A serine at the start of a helix marks the middle of this site on a bacterial acyl carrier protein, with a nonpolar patch beside it and charged residues around the rim. The binder is an antibody Fv, numbered sequentially along each chain. All structures and binding effects here are computed and await testing at the bench.

Target: MEEKEIFEKLIAILKNYTKDPSLLEKATMNTHIIEDLKVNSARLVDVVIKCEDEFGITIEDDEADKIRTIGDAVELVKKKLG

Starting design: VH: EVQLVQSGAEVKKPGESLKISCKGSGYISIFIQIAWVRQMPGKGLEWMGMIIPSTSFIRYSPSFQGQVTISADKSITTAYLQWSSLKASDTAMYYCARIEYTEVGVAIYWGQGTLVTVSS VL: DIVMTQTPLSSPVTLGQPASISCRSSQSLTHSDGKTSLSWLQQRPGQPPRLLIYKLSNRASGVPDRFSGSGAGTDFTLKISRVEAEDVGVYYCMQYATNPRTFGGGTKVEIK

This is the structural model for those sequences.
């Protein structure tokens, strides 16, 4: 799966977990998920579960804890897809 | 077994600084938050803000933005609430809470509270 | 900020009788995925708060089944099917759908 496709799928997931989906229109690999996209931190577990389902992967808590930007998430998904 | 232990009661004068602590246990991750909650005498609960210690992300309630500082030292699993200049209206009980978000549910562990009394 | 309004302010109840506590939010607490970010807390006299219900209707670990949460949209209810002496205290609803998190004003449950 190409990096661009992974990015687009992640954007689609994140759109459901922010009050302001318009923030995703300007999102880049360097965009911070919590701070820049205003994702509700109480929903982070649900975002991870949705990512696992979308990509058919397993994300451990210590792996999720290293993610700050969309780019970090893209790299993790690439690593898991192998 | 998660235990939160808050620093002891404080008696202060207006204008003094104060930093109270909330020492926790257990692992730290993006799914672990420490929140601070104020309860003025005879009143209800007020959410002041929270920190995700693993990322240092902090969110304040607008009512408390600029009035207090929330911080953490993840190496000793301790969160802090700090005033640079106390007011008499800061007299209250202050609770910390460790919130754990998991696939199976939510768990919350509360500190015992720190009573702060500010009087001239 | 989402305003949470609780009624009644006080609920005196005879032991073994039901209690019902209402909470209304100024905005819907339901997200696009259908989940409702509403919690109920109990504060017994002289104690810190305790989580009873999260995500509208899920009981926290160790919470007896006489406690149940329900609701939709902006109207929420905590029910205690048979009030026991240990249920005396103040009950708060809390929303965590948006920041800042906000609490209802509290409902005191007491035995008559």
């Amino acid at each position: 799966m190409e990096e661009k496709e992974i990015f687009e799928k992640l954007i689609a997931i994140l759109k459901n977990y922010t009050k302001d989906p318009s923030l995703l229109e300007k999102a880049t690999m360097n965009t911070h998920i919590i701070e820049d996209l205003k994702v509700n931190s109480a929903r982070l577990v649900d975002v991870v579960i949705k990512c696992e389902d979308e990509f058919g992967i397993t994300i451990e808590d210590d792996e999720a804890d290293k993610i700050r930007t969309i780019g970090d998430a893209v790299e993790l998904v690439k690593k898991k897809l192998g | 077994e998660v235990q939160l232990v808050q620093s002891g009661a404080e008696v202060k004068k207006p204008g003094e600084s104060l930093k109270i602590s909330c020492k926790g246990s257990g692992y730290i991750s993006i799914f672990i938050q420490i929140a601070w909650v104020r309860q003025m005498p005879g009143k209800g609960l007020e959410w002041m803000g929270m920190i995700i210690p693993s990322t240092s992300f902090i969110r304040y309630s607008p009512s408390f933005q600029g009035q207090v500082t929330i911080s953490a030292d993840k190496s000793i699993t301790t969160a802090y609430l700090q005033w640079s200049s106390l007011k008499a209206s800061d007299t209250a009980m202050y609770y910390c809470a460790r919130i754990e978000y998991t696939e199976v549910g939510v768990a919350i562990y509360w500190g015992q509270g720190t009573l702060v009394t500010v009087s001239s | 900020d989402i305003v949470m309004t609780q009624t009644p302010l006080s609920s005196p109840v005879t032991l073994g009788q039901p209690a019902s506590i209402s909470c209304r939010s100024s905005q819907s607490l339901t997200h696009s995925d259908g989940k409702t970010s509403l919690s109920w807390l109990q504060q017994r006299p002289g104690q810190p708060p305790r989580l009873l219900i999260y995500k509208l209707s899920n009981r926290a670990s160790g919470v007896p089944d006489r406690f149940s949460g329900s609701g939709a949209g902006t109207d929420f209810t905590l029910k205690i099917s048979r009030v026991e002496a240990e249920d005396v205290g103040v009950y708060y609803c809390m929303q965590y759908a948006t920041n800042p998190r906000t609490f209802g004003g509290g409902t005191k449950v007491e035995i008559k």

That serine is Ser41. Binder residues always carry VH or VL, and unprefixed residues belong to the target. Each candidate is made from the incumbent, the best design so far, and compared with it.

The first candidate, VL Y96S, replaces a tyrosine that rests against Ala42 and hydrogen-bonds through its backbone to Asn40. It comes out far behind in the prediction, with no reliable placement on the target. Serine could offer the same backbone bond, so the missing ring is the likelier cause.

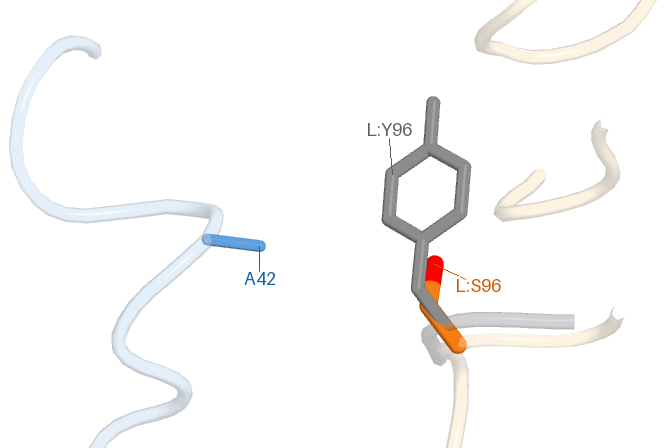
VL Y96S is overlaid on the incumbent's pose near Ala42, with the old side chain gray, the new one orange and the target blue. Each close-up shows one of several predicted models, with close polar atoms joined by dashes; the text goes by what most predictions agree on, which may be fewer bonds.

VH F57Y adds a hydroxyl to a ring lying against Ile34 and Glu35. Computed binding is essentially unchanged, and the incumbent stays. Tyrosine keeps both contacts, while VL Arg101 gains a hydrogen bond to Ser41. Either aromatic ring appears to serve.

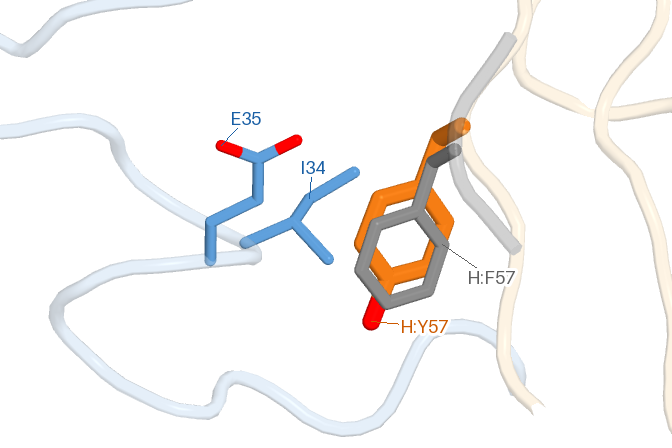
VH F57Y is shown beside Ile34 and Glu35.

VH S54Y + VL H31T + VL S37E alters, respectively, a serine hydrogen-bonded to Asp65 and Arg68, a histidine against Arg43, and a serine with no lasting target contact. The candidate is predicted to bind far worse. Its pose is uncertain, and although tyrosine may crowd a small polar site, no single substitution can be blamed.

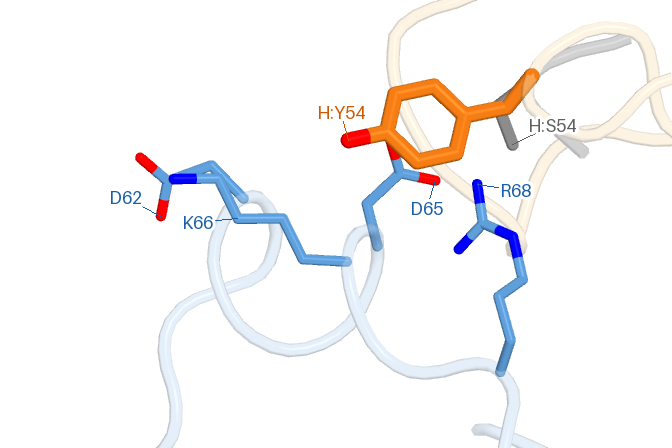
VH S54Y is overlaid on the incumbent's pose among Asp62, Asp65, Lys66 and Arg68.

VH I30D puts a carboxylate where isoleucine touches Leu44 and Asp65, its backbone bonding to the latter. Computed binding goes down sharply, and no dependable pose emerges. A negative charge between a leucine and an aspartate would plausibly suffer both loss of water and repulsion.

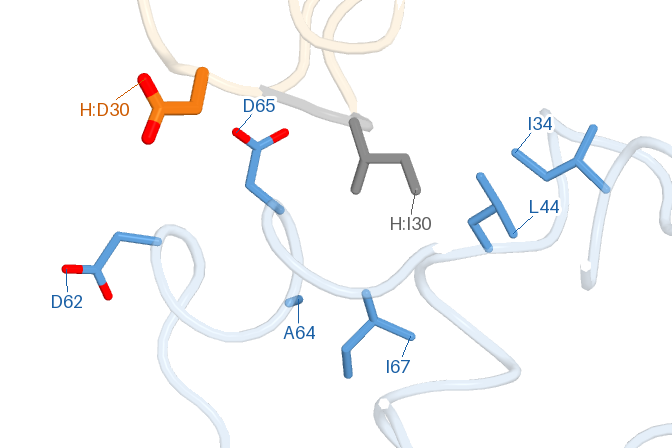
VH I30D is overlaid on the incumbent's pose near Ile34, Leu44 and Asp65.

In VH Y101E + VH E103A + VL T98V, the outgoing tyrosine touches Ala42, the glutamate lies against Ile49 near Glu52, and the threonine meets Lys19. This candidate is inferior by the score. Its contacts cannot be assigned with confidence, but losing the ring may outweigh any relief from removing an acid near Glu52.

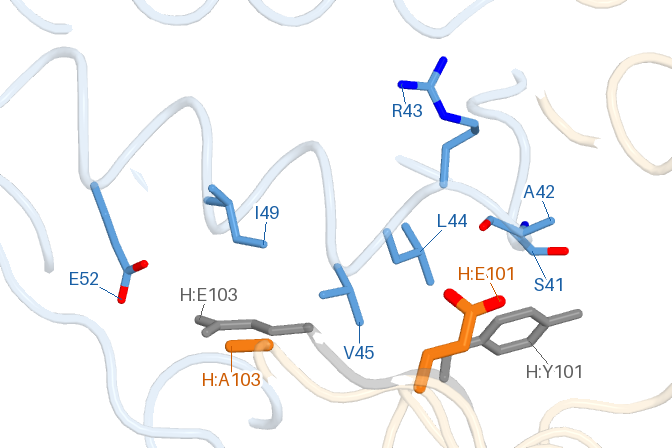
VH Y101E + VH E103A is shown with Ala42, Val45, Ile49 and Glu52.

VH E103R reverses the charge of that same glutamate beside Ile49 and Glu52. It comes out far ahead in the prediction and becomes the incumbent. Arginine forms salt bridges with Glu52 and Asp61 and a hydrogen bond to the Ile59 backbone, while VL His31 gains contacts with Asn16 and Tyr17. Turning repulsion into attraction probably explains the size of the gain.

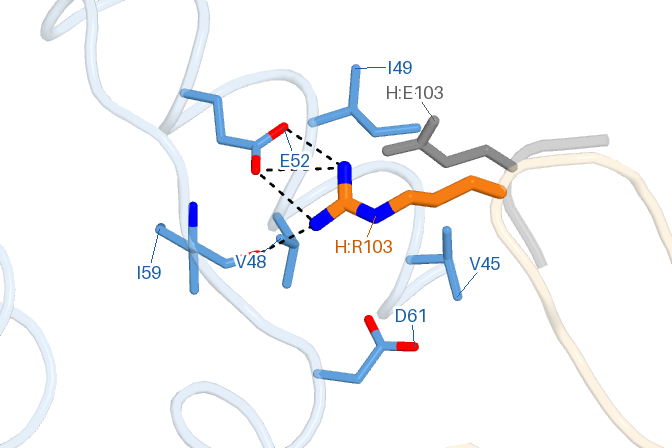
VH E103R is shown with Ile49, Glu52, Ile59 and Asp61.

VH I30R + VH R103H + VL K35P replaces the isoleucine on Leu44, the newly placed arginine, and a lysine paired with Asp46. Predicted binding is far worse, and the model finds no convincing arrangement. Charge on the nonpolar patch, forfeited salt bridges and a loop constrained by proline could each contribute.

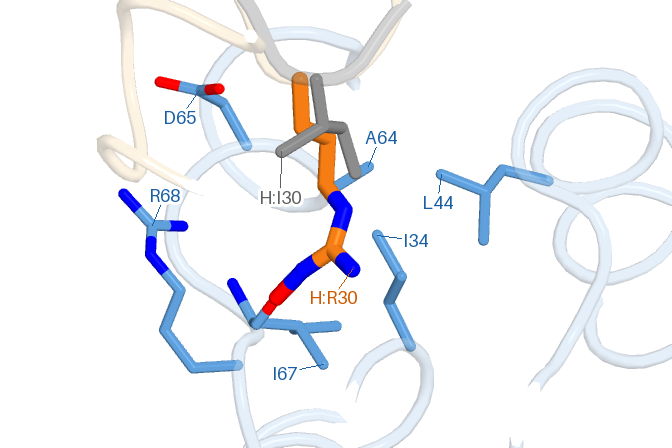
VH I30R is shown near Ile34, Leu44, Asp65 and Arg68.

VH R103H alone exchanges the arginine that reaches Glu52, Asp61 and Ile59. Computed binding goes down. Histidine only grazes Val45 and Ile49, and VL His31 loses its recently gained contacts. Shorter and mostly uncharged, histidine seems unable to engage the acidic pair.

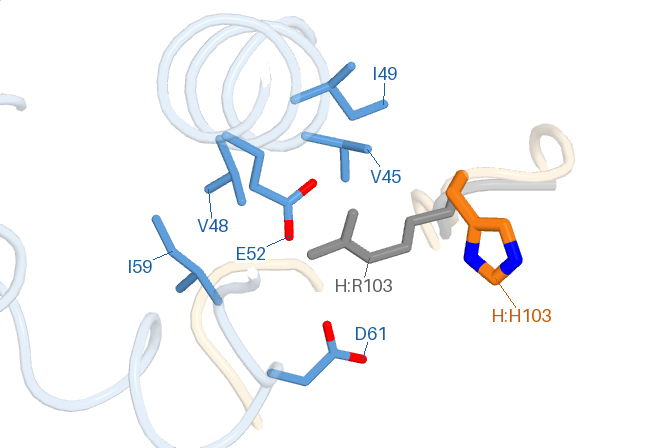
VH R103H is shown with Val45, Ile49, Glu52 and Asp61.

VH I30A trims the isoleucine against Leu44 and Asp65 to a methyl group. The candidate falls behind in the prediction. The backbone bond to Asp65 survives, but the side-chain packing goes, as does the contact of VH Phe31 with Asp61. Together with the aspartate result, this suggests a need for nonpolar bulk.

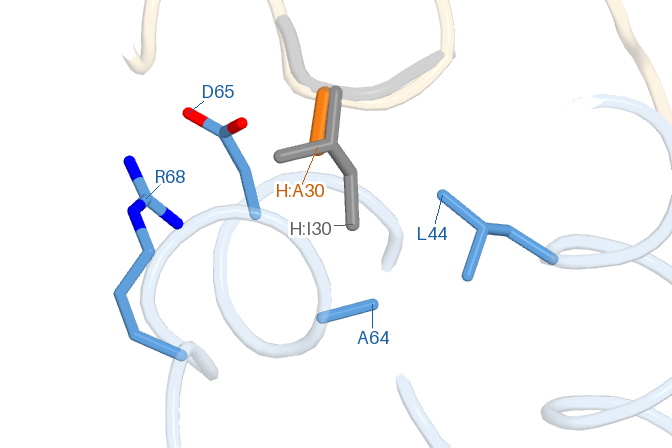
VH I30A is shown beside Leu44, Ala64 and Asp65.

VH T55L enlarges a residue that leans on Arg68. The score is about level, so threonine is retained. Leucine also leans on Arg68, while VL His31 loses contacts with Asn16, Tyr17 and Arg43. Those histidine contacts may therefore be worth little.

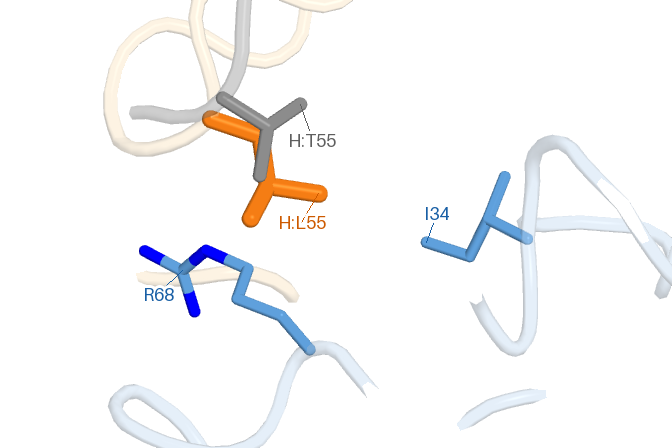
VH T55L is shown with Ile34 and Arg68.

VL D33A removes a carboxylate that forms a salt bridge with Arg43. The candidate is predicted to bind worse. Alanine scarcely reaches the arginine, and VL His31 again loses contacts with Asn16 and Tyr17. Since similar histidine losses are tolerated in the preceding candidate, the salt bridge is the likelier cost.

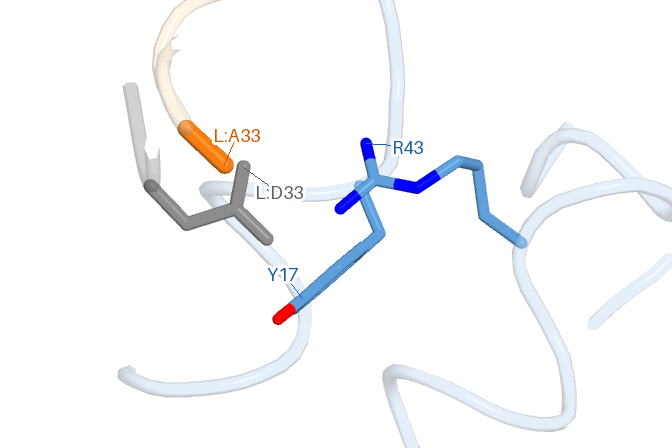
VL D33A is shown with Tyr17 and Arg43.

VH S29L changes a serine lying against Asp65. Computed binding holds roughly steady, and the substitution is not kept. Leucine maintains that contact, and VH Ile30 adds one with Ile34. There appears to be room for a larger side chain, but little reward.

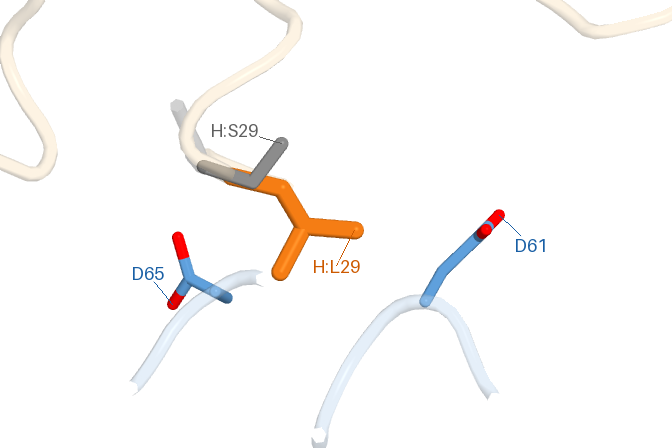
VH S29L is shown near Asp61 and Asp65.

VH I28T + VH T55I + VL D33N involves an isoleucine that skims Asp65, the threonine on Arg68, and the aspartate paired with Arg43. By the score, the combination is inferior. VH Thr28 has no stable contact, VH Ile55 stays on Arg68, and VH Gln33 gains a bond to the Ser41 backbone. VL Asn33 merely brushes Tyr17 and Arg43. The lost charge fits the alanine result at this position, though it is not isolated here.

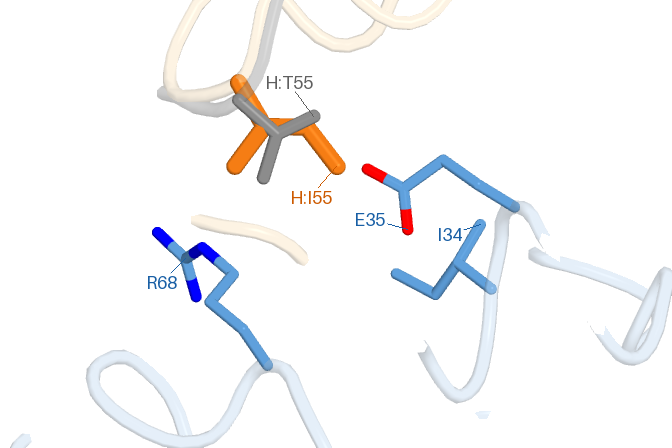
VH T55I is shown with Ile34, Glu35 and Arg68.

VH S29L + VH F31G + VL R101Y replaces the serine on Asp65, a phenylalanine nestled among Leu44, Val45, Val48, Asp61 and Ala64, and an arginine bonded to Asn40. It comes out behind in the prediction. VH Leu29 now meets Asp61, and VL Tyr101 bonds to Asn40, Ser41 and the Ala42 backbone, but VH Gly31 keeps only a faint contact with Val45. The new bonds probably cannot make up for uncovering the nonpolar patch.

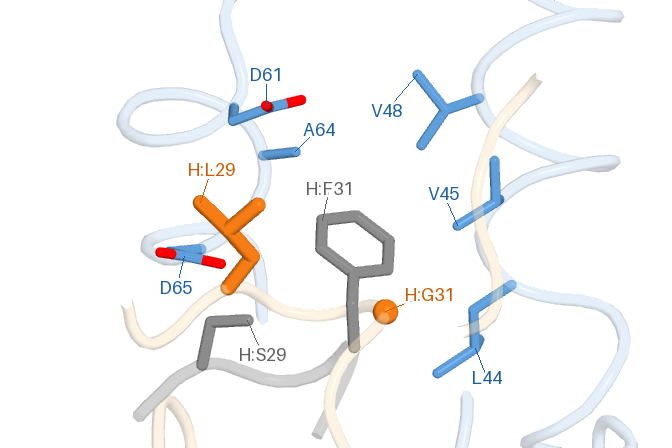
VH S29L + VH F31G is shown with Leu44, Val45, Val48, Asp61 and Asp65.

VH T55S + VL H31M + VL S32G changes the threonine on Arg68, the histidine contacting Asn16, Tyr17 and Arg43, and a serine just within reach of Asn16. Computed binding goes up, and all three substitutions pass into the incumbent. VH Ser55 still meets Arg68, VL Met31 lies along Tyr17, Thr18 and Lys19, and VL Gly32 bonds to Asn16 backbone to backbone. The backbones of VL Ser28 and VL Thr30 gain bonds to Lys19, although VL Lys35 loses its bridge to Asp46 and VL Arg101 its bond to Asn40. Glycine may let the loop settle closer, but the credit belongs to the set.

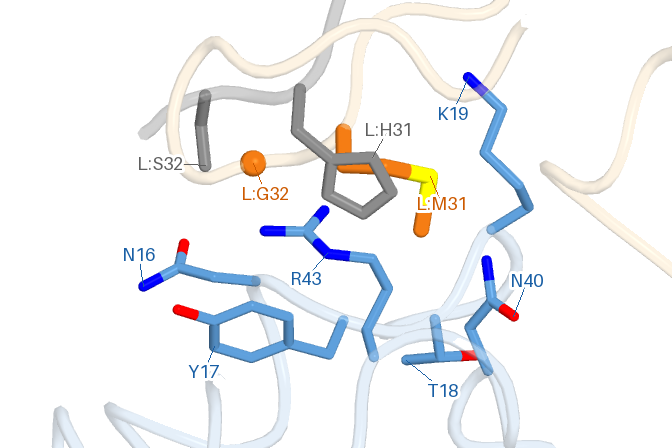
VL H31M + VL S32G is shown with Asn16, Tyr17, Thr18, Lys19 and Arg43.

VL M31D puts an acid in place of the methionine along Tyr17, Thr18 and Lys19. The candidate is superior by the score and takes over as incumbent. Aspartate forms a salt bridge with Arg43, VL Arg101 regains its bond to Asn40, and VL Lys55 ceases to pack against Arg43. A second carboxylate at that arginine, alongside VL Asp33, seems worth more than the methionine's packing.

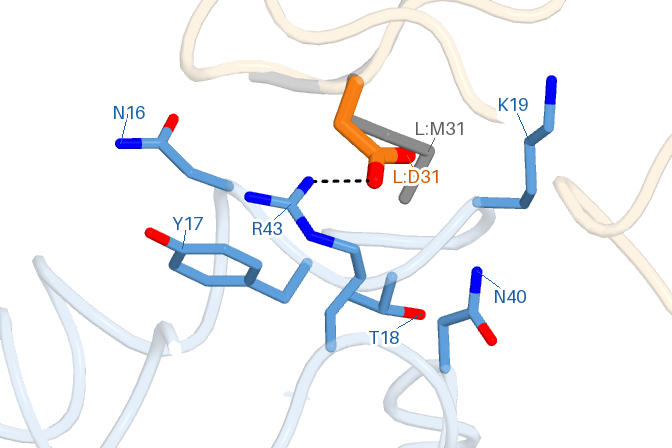
VL M31D is shown with Tyr17, Thr18, Lys19 and Arg43.

VH I28T + VH Q33L + VH S55L alters the isoleucine at the edge of Asp65, a glutamine bonded to the side chain and backbone of Ser41, and the serine on Arg68. It is predicted to bind far worse. VH Thr28 makes no lasting contact, VH Leu33 hardly meets Ser41, and VH Leu55 bonds through its backbone to Arg68. VH Ser29 and VH Ile30 both lose Asp65, the latter gaining Val45 and Asp61. A nonpolar group facing Ser41 may displace this loop, though the substitutions cannot be separated.

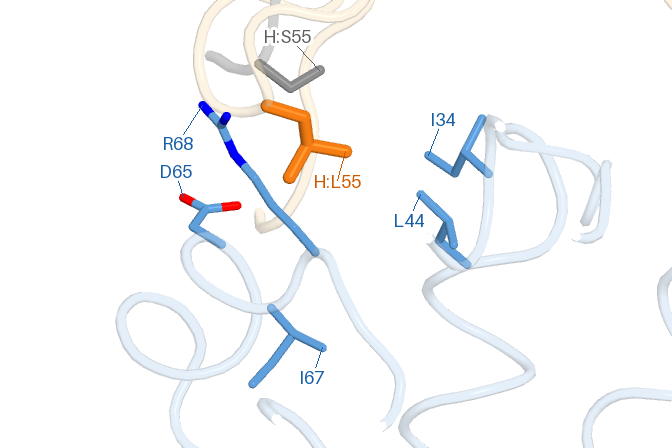
VH S55L is shown near Ile34, Asp65 and Arg68.

VH Q33H gives Ser41 a histidine in place of its hydrogen-bonding glutamine. The prediction is close to a tie, and glutamine stays. Histidine rests against the serine without those bonds, which suggests that their loss alone does not explain the previous result. A polar side chain in close contact may suffice.

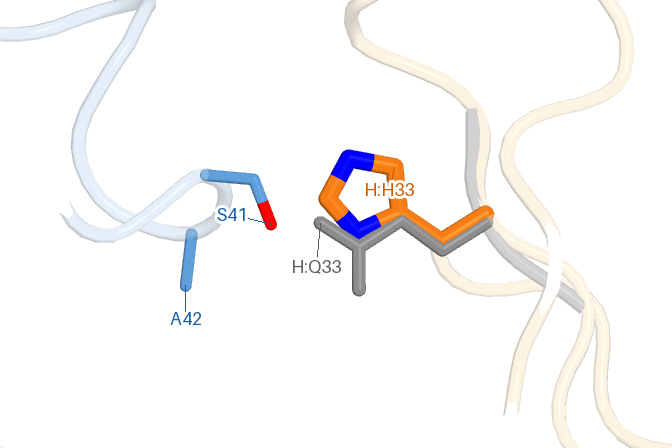
VH Q33H is shown beside Ser41 and Ala42.

The best design overall carries VH T55S + VH E103R + VL H31D + VL S32G. It is predicted to bind far better than the start, and its interface is modelled with confidence.

Final design: VH: EVQLVQSGAEVKKPGESLKISCKGSGYISIFIQIAWVRQMPGKGLEWMGMIIPSSSFIRYSPSFQGQVTISADKSITTAYLQWSSLKASDTAMYYCARIEYTRVGVAIYWGQGTLVTVSS VL: DIVMTQTPLSSPVTLGQPASISCRSSQSLTDGDGKTSLSWLQQRPGQPPRLLIYKLSNRASGVPDRFSGSGAGTDFTLKISRVEAEDVGVYYCMQYATNPRTFGGGTKVEIK

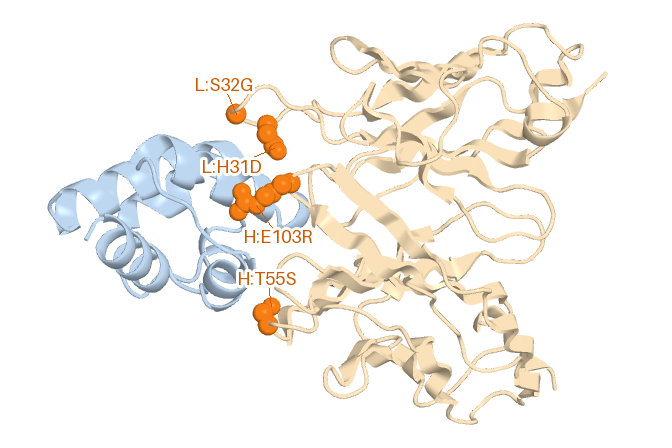
The whole final complex is shown with the target pale blue, the binder pale orange, and side chains that differ from the start as orange spheres.

The predictions favor a binder that covers this target's nonpolar patch and matches the charges on either side. The patch around Leu44, Val45 and Val48 calls for aliphatic bulk at VH Ile30 and probably the ring of VH Phe31, while Ala42 is best served by keeping VL Tyr96. The acidic side near Glu52 prefers a long cation, VH Arg103, the source of the largest computed gain. Arg43 prefers carboxylates, supplied by VL Asp31 and VL Asp33. Ser41 accepts glutamine or histidine at VH position 33. VL Gly32 and VH Ser55 are supported only as part of a group, and VH positions 29, 55 and 57 tolerate some variation.

The predictions disfavor an acid facing Glu52, a neutral replacement for VH Arg103 or VL Asp33, a charged or undersized residue at VH position 30, and the removal of aromatic rings from the helix that follows Ser41.